# Editing a nanobody against a Rhodospirillales anti-sigma factor antagonist

The starting design is a 118-residue nanobody (VHH) that sits against a helix and the adjoining loop of its target, an anti-sigma factor antagonist from Rhodospirillales. All structures and outcomes here are computed predictions, with no experimental check.

Starting design: EVQLVESGGGLVQPGGSLRLSCAASGYTFGIRAMGWYRQAPGKGREFVAAITRSGITDYADSVKGRFTISRDNSKNTVYLQMNSLRAEDTAVYYCAATLGYYTPPDYWGQGTQVTVSS

Target: MEKRGIQYRLADDGDHLTVALEGRLDFAAERQFQELLADLVVSRKRRVTFDLSGLSHIDSVGLGLLYIAREDLGKVNIALALLRPRETVLRMLELTETTKIFAITR

Modelled complex:
């Protein structure tokens, strides 16, 4: 059974939370991603990393969601980083110059 | 419009265990996080532990490894399992709920006394 939108798993290391995103970050993921973000902003973490290695696709809506997350987490002093965008996702981040905005580890 | 009711406090010997419960009622769908604070006599209220709707947890350094917060979503209830209790854990423990972005807890329970004494 295929799932729509995005799935995620959490790896909690005390002050640092890693969110492993899987699937597609597009319009279908918007609601689920915004619910996750609402939890992150009250989580009291100091650092959040979105692990993009399981992400197969991102579009302009998905990029907007990343920028919203950066803004919202920044307001509560939670540092946001991106980890291991792959292939077409990495290319999209480079073409839109998003790699210049976020802390990204390959 | 959210009510928080704590239970499970009491007297316990050093090294003992105690489990606190906090049941939320009213308009609970807006709650983003619930947690516990404590206040010892003559001191300010301090953070102990919190858990978000999705299960993300945070703990004060003084309780890490000894206390565990958990949530039963079907009952709108959070629990604080307190192990290896020490005299300095003696305090009134308050349940708290947070609705919002940037705000301190919006709702508080009445408090339950925990006393750790020989």
């Amino acid at each position: 059974m295929e799932k729509r939108g995005i799935q995620y798993r959490l790896a909690d290391d005390g002050d640092h939370l890693t969110v492993a995103l899987e699937g597609r970050l597009d319009f279908a993921a918007e609601r689920q991603f915004q619910e996750l973000l609402a939890d992150l902003v009250v989580s009291r973490k100091r650092r959040v990393t979105f692990d993009l290695s399981g992400l197969s696709h991102i579009d302009s809506v998905g990029l907007g969601l990343l920028y919203i997350a950066r803004e919202d987490l920044g307001k509560v002093n939670i540092a946001l980083a991106l980890l291991r965008p792959r292939e077409t996702v990495l290319r999209m981040l480079e073409l839109t110059e998003t790699t210049k905005i976020f802390a990204i580890t390959r | 419009e959210v009510q928080l009711v704590e239970s499970g406090g009491g007297l316990v010997q050093p090294g003992g265990s105690l489990r606190l419960s906090c049941a939320a009622s009213g308009y609970t769908f807006g709650i983003r996080a619930m947690g516990w604070y404590r206040q010892a006599p003559g001191k300010g209220r301090e953070f102990v532990a919190a858990i978000t709707r999705s299960g993300i947890t945070d703990y004060a350094d003084s309780v890490k490894g000894r206390f565990t917060i958990s949530r039963d979503n079907s009952k709108n209830t959070v629990y604080l399992q307190m192990n290896s209790l020490r005299a300095e854990d003696t305090a009134v423990y308050y349940c708290a709920a947070t609705l919002g972005y940037y705000t301190p807890p919006d709702y508080w329970g009445q408090g339950t006394q925990v006393t750790v004494s020989s």

Numbering runs sequentially along each chain, without an antibody scheme. In CDR1, Arg32 forms salt bridges with target Glu35 and Asp39 and joins Ala33 against target Val42. In CDR2, Thr52 rests on the helix, Ser54 hydrogen-bonds to target Asp39, and Ile56 reaches target Leu10 and Leu17. Binder Phe47 and Asp58 meet target Arg44, while Tyr101 and Tyr102 of CDR3 touch target Val41 and Val76 respectively.

Each mutant is made from the best design so far, the incumbent, and compared with it.

## 1. Ser54 to Arg, Asp58 to Arg

Predicted affinity following Ser54 to Arg and Asp58 to Arg turns out far lower. No reliable pose emerges. The edits remove a hydroxyl beside target Asp39 and a salt-bridge partner for target Arg44, so crowding, charge repulsion or both may be responsible.

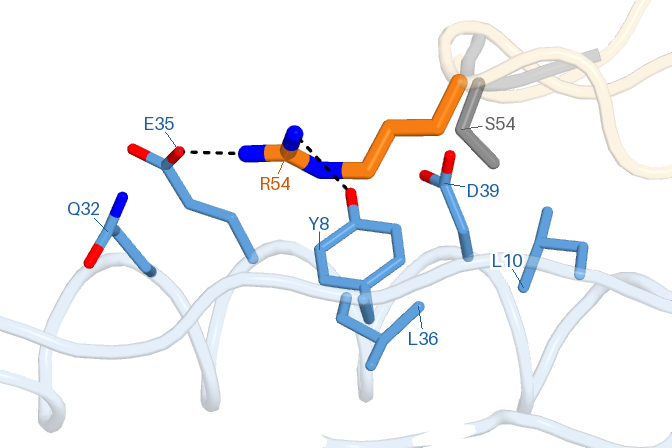
Ser54 to Arg, with the old side chain gray, the new one orange, and target residues including Glu35 and Asp39 blue. The close-ups each come from a single predicted structure, whose polar contacts are dashed; the text goes by what most predictions agree on, which may be fewer bonds.

## 2. Arg53 to Tyr

The Arg53 to Tyr mutant is predicted to bind about as strongly as the incumbent, which stays. A salt bridge with target Glu35 gives way to a glancing contact with target Asp39, suggesting that the bridge contributes little.

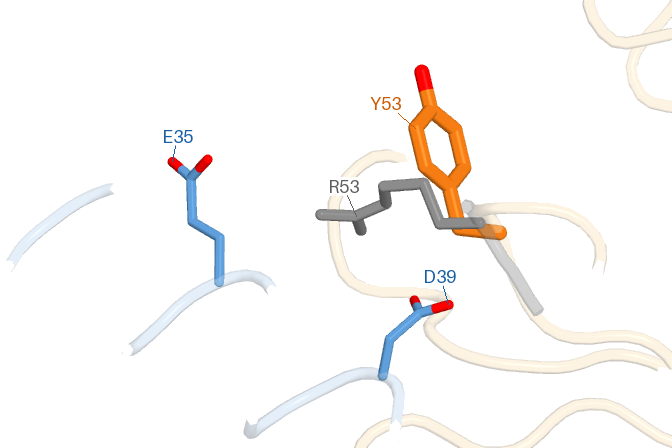
Arg53 to Tyr beside target Glu35 and Asp39.

## 3. Thr98 to Gly, Tyr102 to His

In this binder, Thr98 to Gly with Tyr102 to His sharply reduces predicted binding. Thr98 only grazes target Val42, Tyr102 lies against target Val76, and the mutant's placement is uncertain. Glycine may loosen CDR3, but the edits' effects cannot be separated.

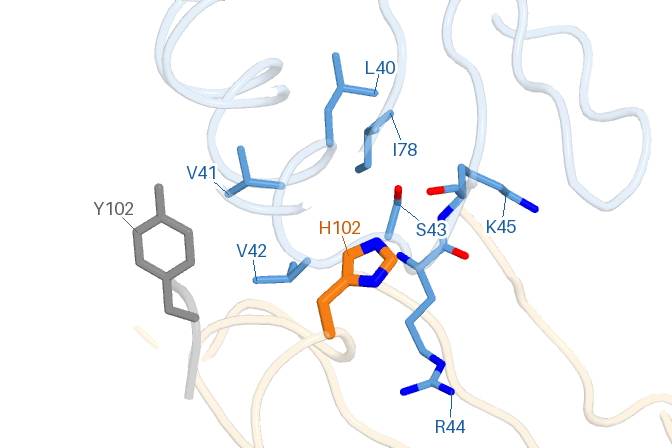
Tyr102 to His, overlaid on the earlier pose, near target Val41, Val42 and Arg44.

## 4. Thr52 to Val, Gly100 to Leu

Computed affinity following Thr52 to Val and Gly100 to Leu turns out far lower, and docking is unreliable. Valine keeps threonine's shape but offers target Asp39 no hydroxyl, while leucine may be too bulky where glycine skims target Val42.

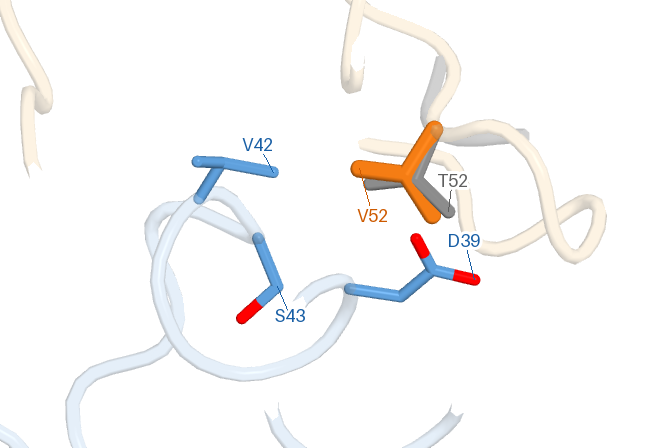
Thr52 to Val beside target Asp39, Val42 and Ser43.

## 5. Arg53 to Pro, Ser54 to Lys

The mutant with Arg53 to Pro and Ser54 to Lys is expected to bind far less strongly than the incumbent. The original residues engage target Glu35 and Asp39; their replacements cannot be placed reliably. Proline may distort CDR2, and lysine may be too long despite its complementary charge.

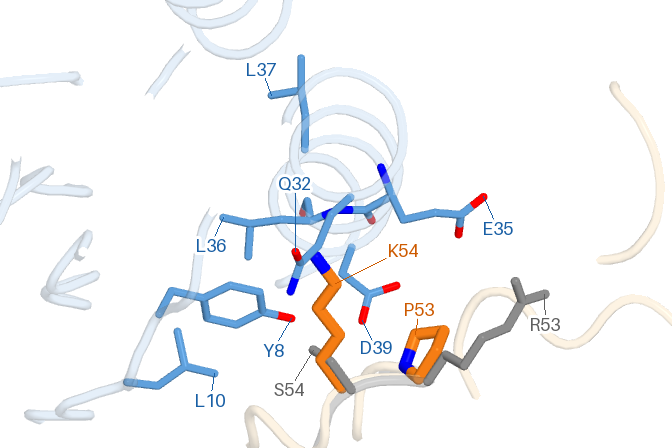
Arg53 to Pro and Ser54 to Lys, overlaid on the earlier pose, near target Glu35 and Asp39.

## 6. Asp58 to Thr, Tyr101 to Lys

Here, Asp58 to Thr with Tyr101 to Lys greatly boosts predicted binding, and the mutant becomes the incumbent. Thr58 gives up the salt bridge to target Arg44 but still lies against it, and hydrogen-bonds to the target's Lys45 and Ser43 backbone. It also removes a negative charge near target Asp15, so a neutral polar residue plausibly suits this spot.

Lys101 only brushes target Val41, Val42 and Asp72, while binder Tyr102 takes up packing against Val41. Elsewhere, binder Tyr37 gains a hydrogen bond to target Arg44, though binder Asp61 now approaches target Asp15 and Ile56 leaves target Ser43. Neither edit can be credited alone.

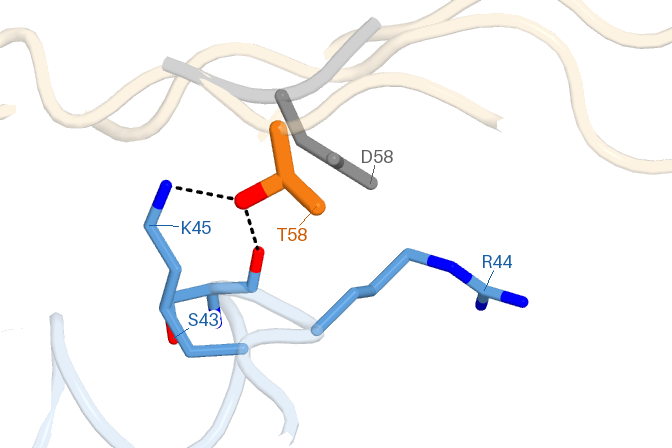
Asp58 to Thr beside target Ser43, Arg44 and Lys45.

## 7. Arg32 to Trp, Thr58 to Tyr

Modelled affinity following Arg32 to Trp and Thr58 to Tyr turns out far lower, with no dependable pose. Tryptophan cannot form arginine's salt bridges to target Glu35 and Asp39, and tyrosine is probably too large to reproduce threonine's hydrogen bonds to the target loop.

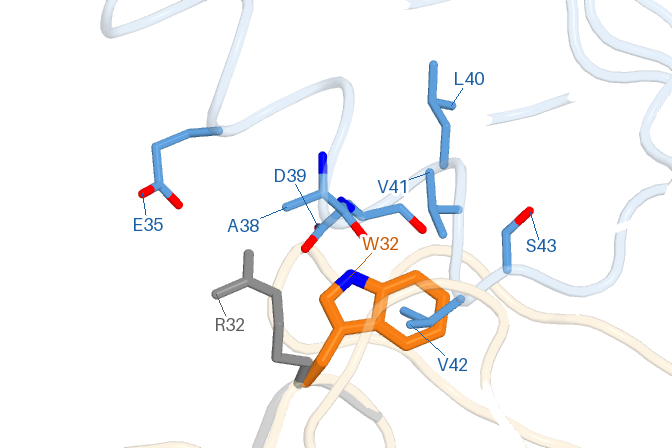
Arg32 to Trp, overlaid on the earlier pose, near target Glu35, Asp39 and Val42.

## 8. Ile56 to Val, Thr98 to Ile

The mutant with Ile56 to Val and Thr98 to Ile is predicted to bind less strongly than the incumbent. Val56 keeps target Leu17 but loses Leu10, while residue 98 still just grazes target Val42. Reduced hydrophobic packing is a plausible cause, although binder Arg32 also loses its salt bridges.

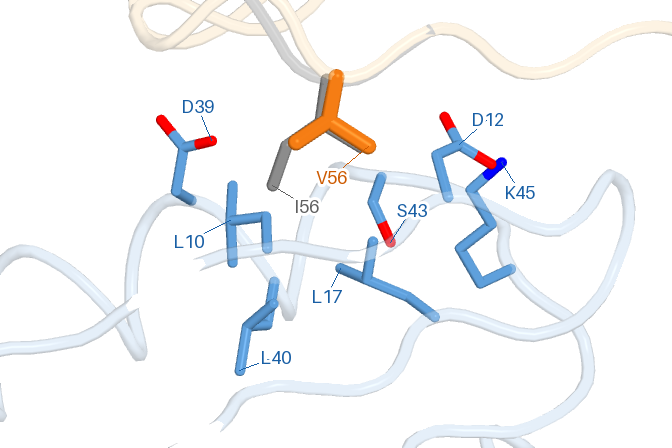
Ile56 to Val near target Leu10 and Leu17.

## 9. Thr98 to Val, Tyr102 to His

In this binder, Thr98 to Val with Tyr102 to His boosts predicted binding, and both edits carry forward. The contacts do not explain why. Val98 remains marginal to target Val42, and His102 only skims target Val41 and Val42, giving up tyrosine's broader packing and hydrogen bond to target Asp72. Histidine also appears in mutant 3, so that loss may reflect Gly98 or the different background.

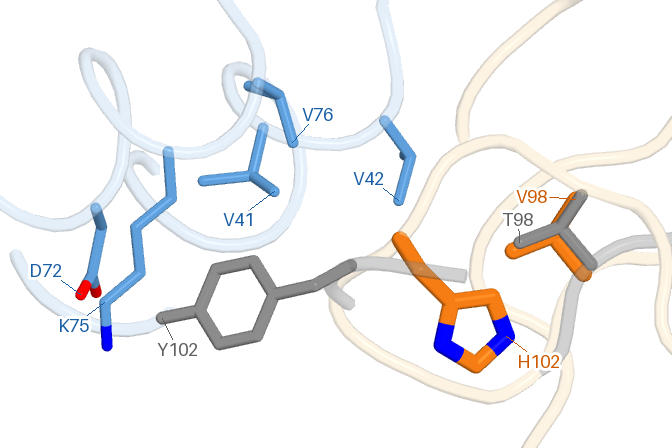
Thr98 to Val and Tyr102 to His with target Val41, Val42, Asp72 and Val76.

## 10. Ser54 to Gly

Predicted affinity following Ser54 to Gly turns out higher, making this the incumbent. The side-chain hydrogen bond to target Asp39 disappears, but the backbone one remains, and binder Ile56 now also touches Asp39. Glycine may let CDR2 settle closer, consistent with the losses in mutants carrying arginine or lysine here.

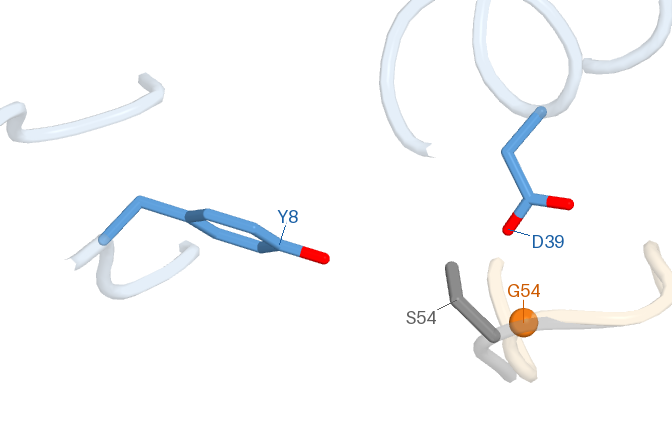
Ser54 to Gly near target Tyr8 and Asp39.

## 11. Arg53 to Tyr, Thr103 to Ser

The mutant with Arg53 to Tyr and Thr103 to Ser is expected to bind far less strongly than the incumbent, and its pose is uncertain. Arg53 by now only brushes target Asp39, whereas Thr103 rests against target Arg44. Losing threonine's methyl may matter, but tyrosine, neutral earlier, could be harmful in this background.

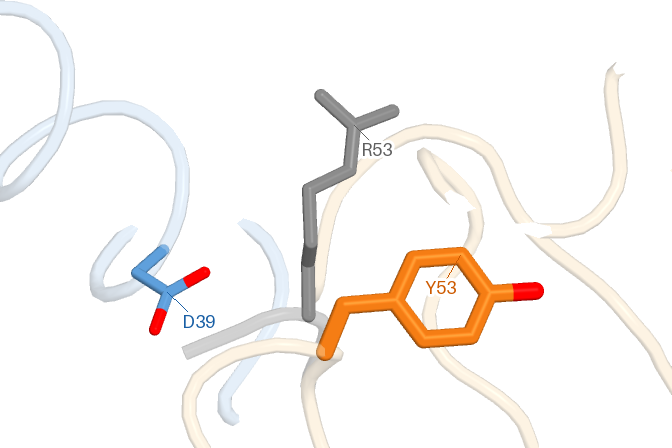
Arg53 to Tyr, overlaid on the earlier pose, beside target Asp39.

## 12. Thr57 to Trp

Here, Thr57 to Trp reduces predicted binding. The backbone hydrogen bond to target Lys45 survives, the ring meets target Asp12, and binder Ile56 regains target Ser43. Added contact does not pay off, perhaps because the ring shields a carboxylate from water.

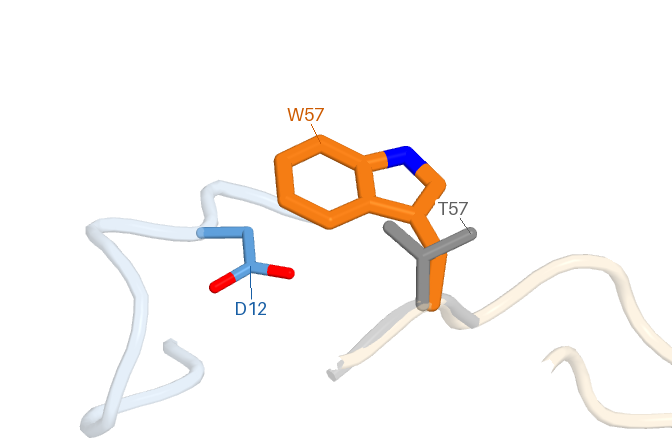
Thr57 to Trp beside target Asp12.

## 13. Thr103 to Val

Computed affinity following Thr103 to Val turns out essentially unchanged, so the incumbent stays. Valine keeps the contact with target Arg44 and adds target Val76. A branched shape seems to matter more here than a hydroxyl.

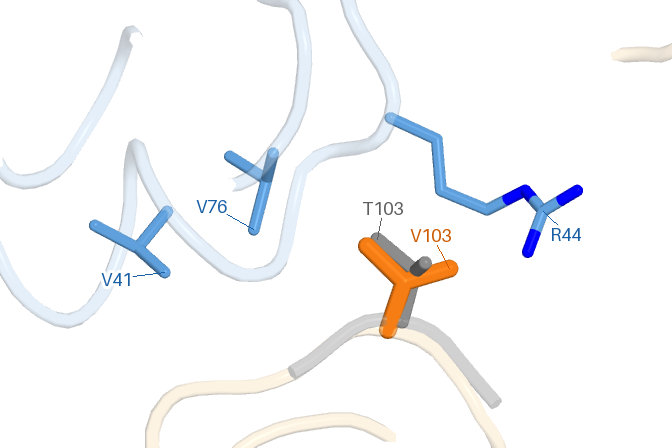
Thr103 to Val with target Val41, Arg44 and Val76.

## 14. Arg53 to Tyr, His102 to Asp

The mutant with Arg53 to Tyr and His102 to Asp is predicted to bind far less strongly than the incumbent. Residue 53 still grazes target Asp39, while Asp102 trades light contacts with target valines for a hydrogen bond to target Asn77. Binder Arg32 leaves target Val42 and Thr58 loses its bond to target Lys45, suggesting a wider shift that either edit could cause.

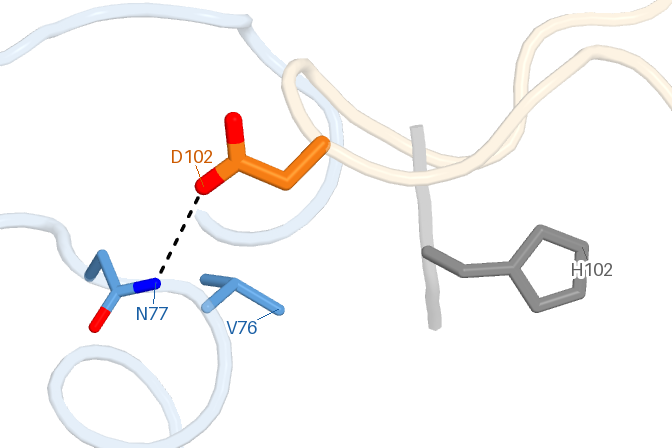
His102 to Asp, with the old binder overlaid on the new pose, near target Val76 and Asn77.

## 15. Arg32 to Glu

In this binder, Arg32 to Glu sharply reduces predicted binding. Both side chains touch target Val42, and the incumbent's arginine no longer makes salt bridges. The likely cause is longer-range repulsion from target Glu35 and Asp39.

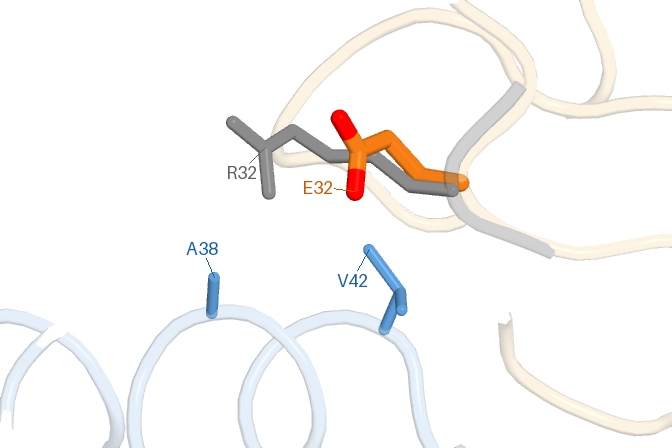
Arg32 to Glu beside target Ala38 and Val42.

## 16. Thr52 to Ile

Modelled affinity following Thr52 to Ile turns out lower. Isoleucine covers the same target residues but cannot hydrogen-bond to target Asp39. Binder Gly54 and Ile56 also lose Asp39, and Ala33 loses target Val42, although Arg32 regains its salt bridges. Threonine's size and hydroxyl appear to keep CDR2 seated.

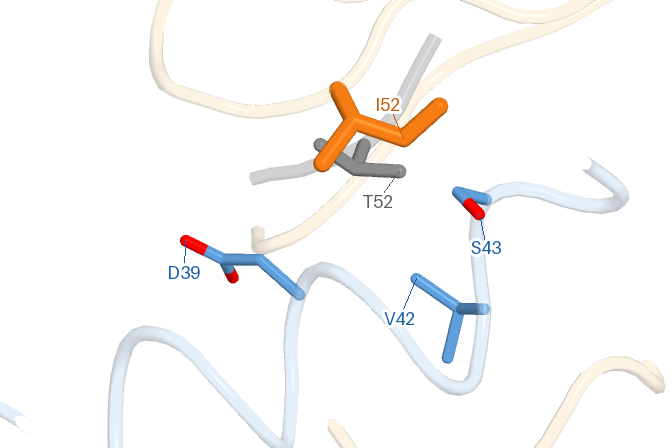
Thr52 to Ile beside target Asp39, Val42 and Ser43.

## 17. Thr52 to Tyr, Gly100 to Met

The mutant with Thr52 to Tyr and Gly100 to Met is expected to bind far less strongly than the incumbent. No trustworthy pose results. As in mutant 4, threonine's fit against target Asp39 is given up while bulk is added near target Val42, and either could be responsible.

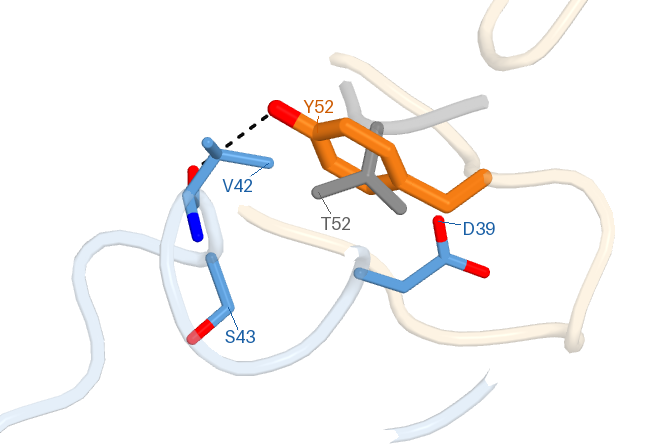
Thr52 to Tyr beside target Asp39, Val42 and Ser43.

## What this target wants

The best design is mutant 10, predicted to bind far more strongly than the start, with a confidently modelled interface. It carries Ser54 to Gly, Asp58 to Thr, Thr98 to Val, Tyr101 to Lys and Tyr102 to His.

Final design: EVQLVESGGGLVQPGGSLRLSCAASGYTFGIRAMGWYRQAPGKGREFVAAITRGGITTYADSVKGRFTISRDNSKNTVYLQMNSLRAEDTAVYYCAAVLGKHTPPDYWGQGTQVTVSS

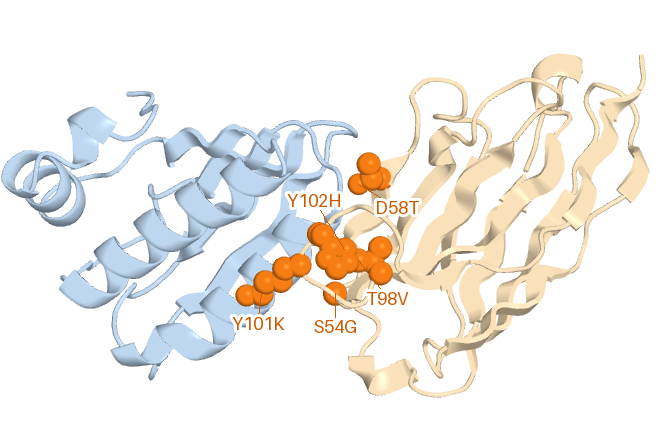
The final complex, with the target pale blue, the binder pale orange, and side chains that differ from the start as orange spheres.

The predictions favor a close-fitting CDR2: a small hydroxyl side chain at 52 and glycine at 54 to engage target Asp39, isoleucine at 56 to span target Leu10 and Leu17, and threonines at 57 and 58 along the target loop. Binder Tyr37, Phe47 and a small branched residue at 103 surround target Arg44. Binder Arg32 and Ala33 cover target Val42, while framework Asp61 and Lys64 pair with target Arg46 and Asp15. Binder Val98, Lys101 and His102 make little contact, and their individual contributions are unresolved.

The predictions argue against negative charge at binder position 32, a larger hydrophobic residue at 52 and tryptophan at 57. Bulk at 54, 58 or 100 also looks unfavorable, though that evidence comes only from paired edits.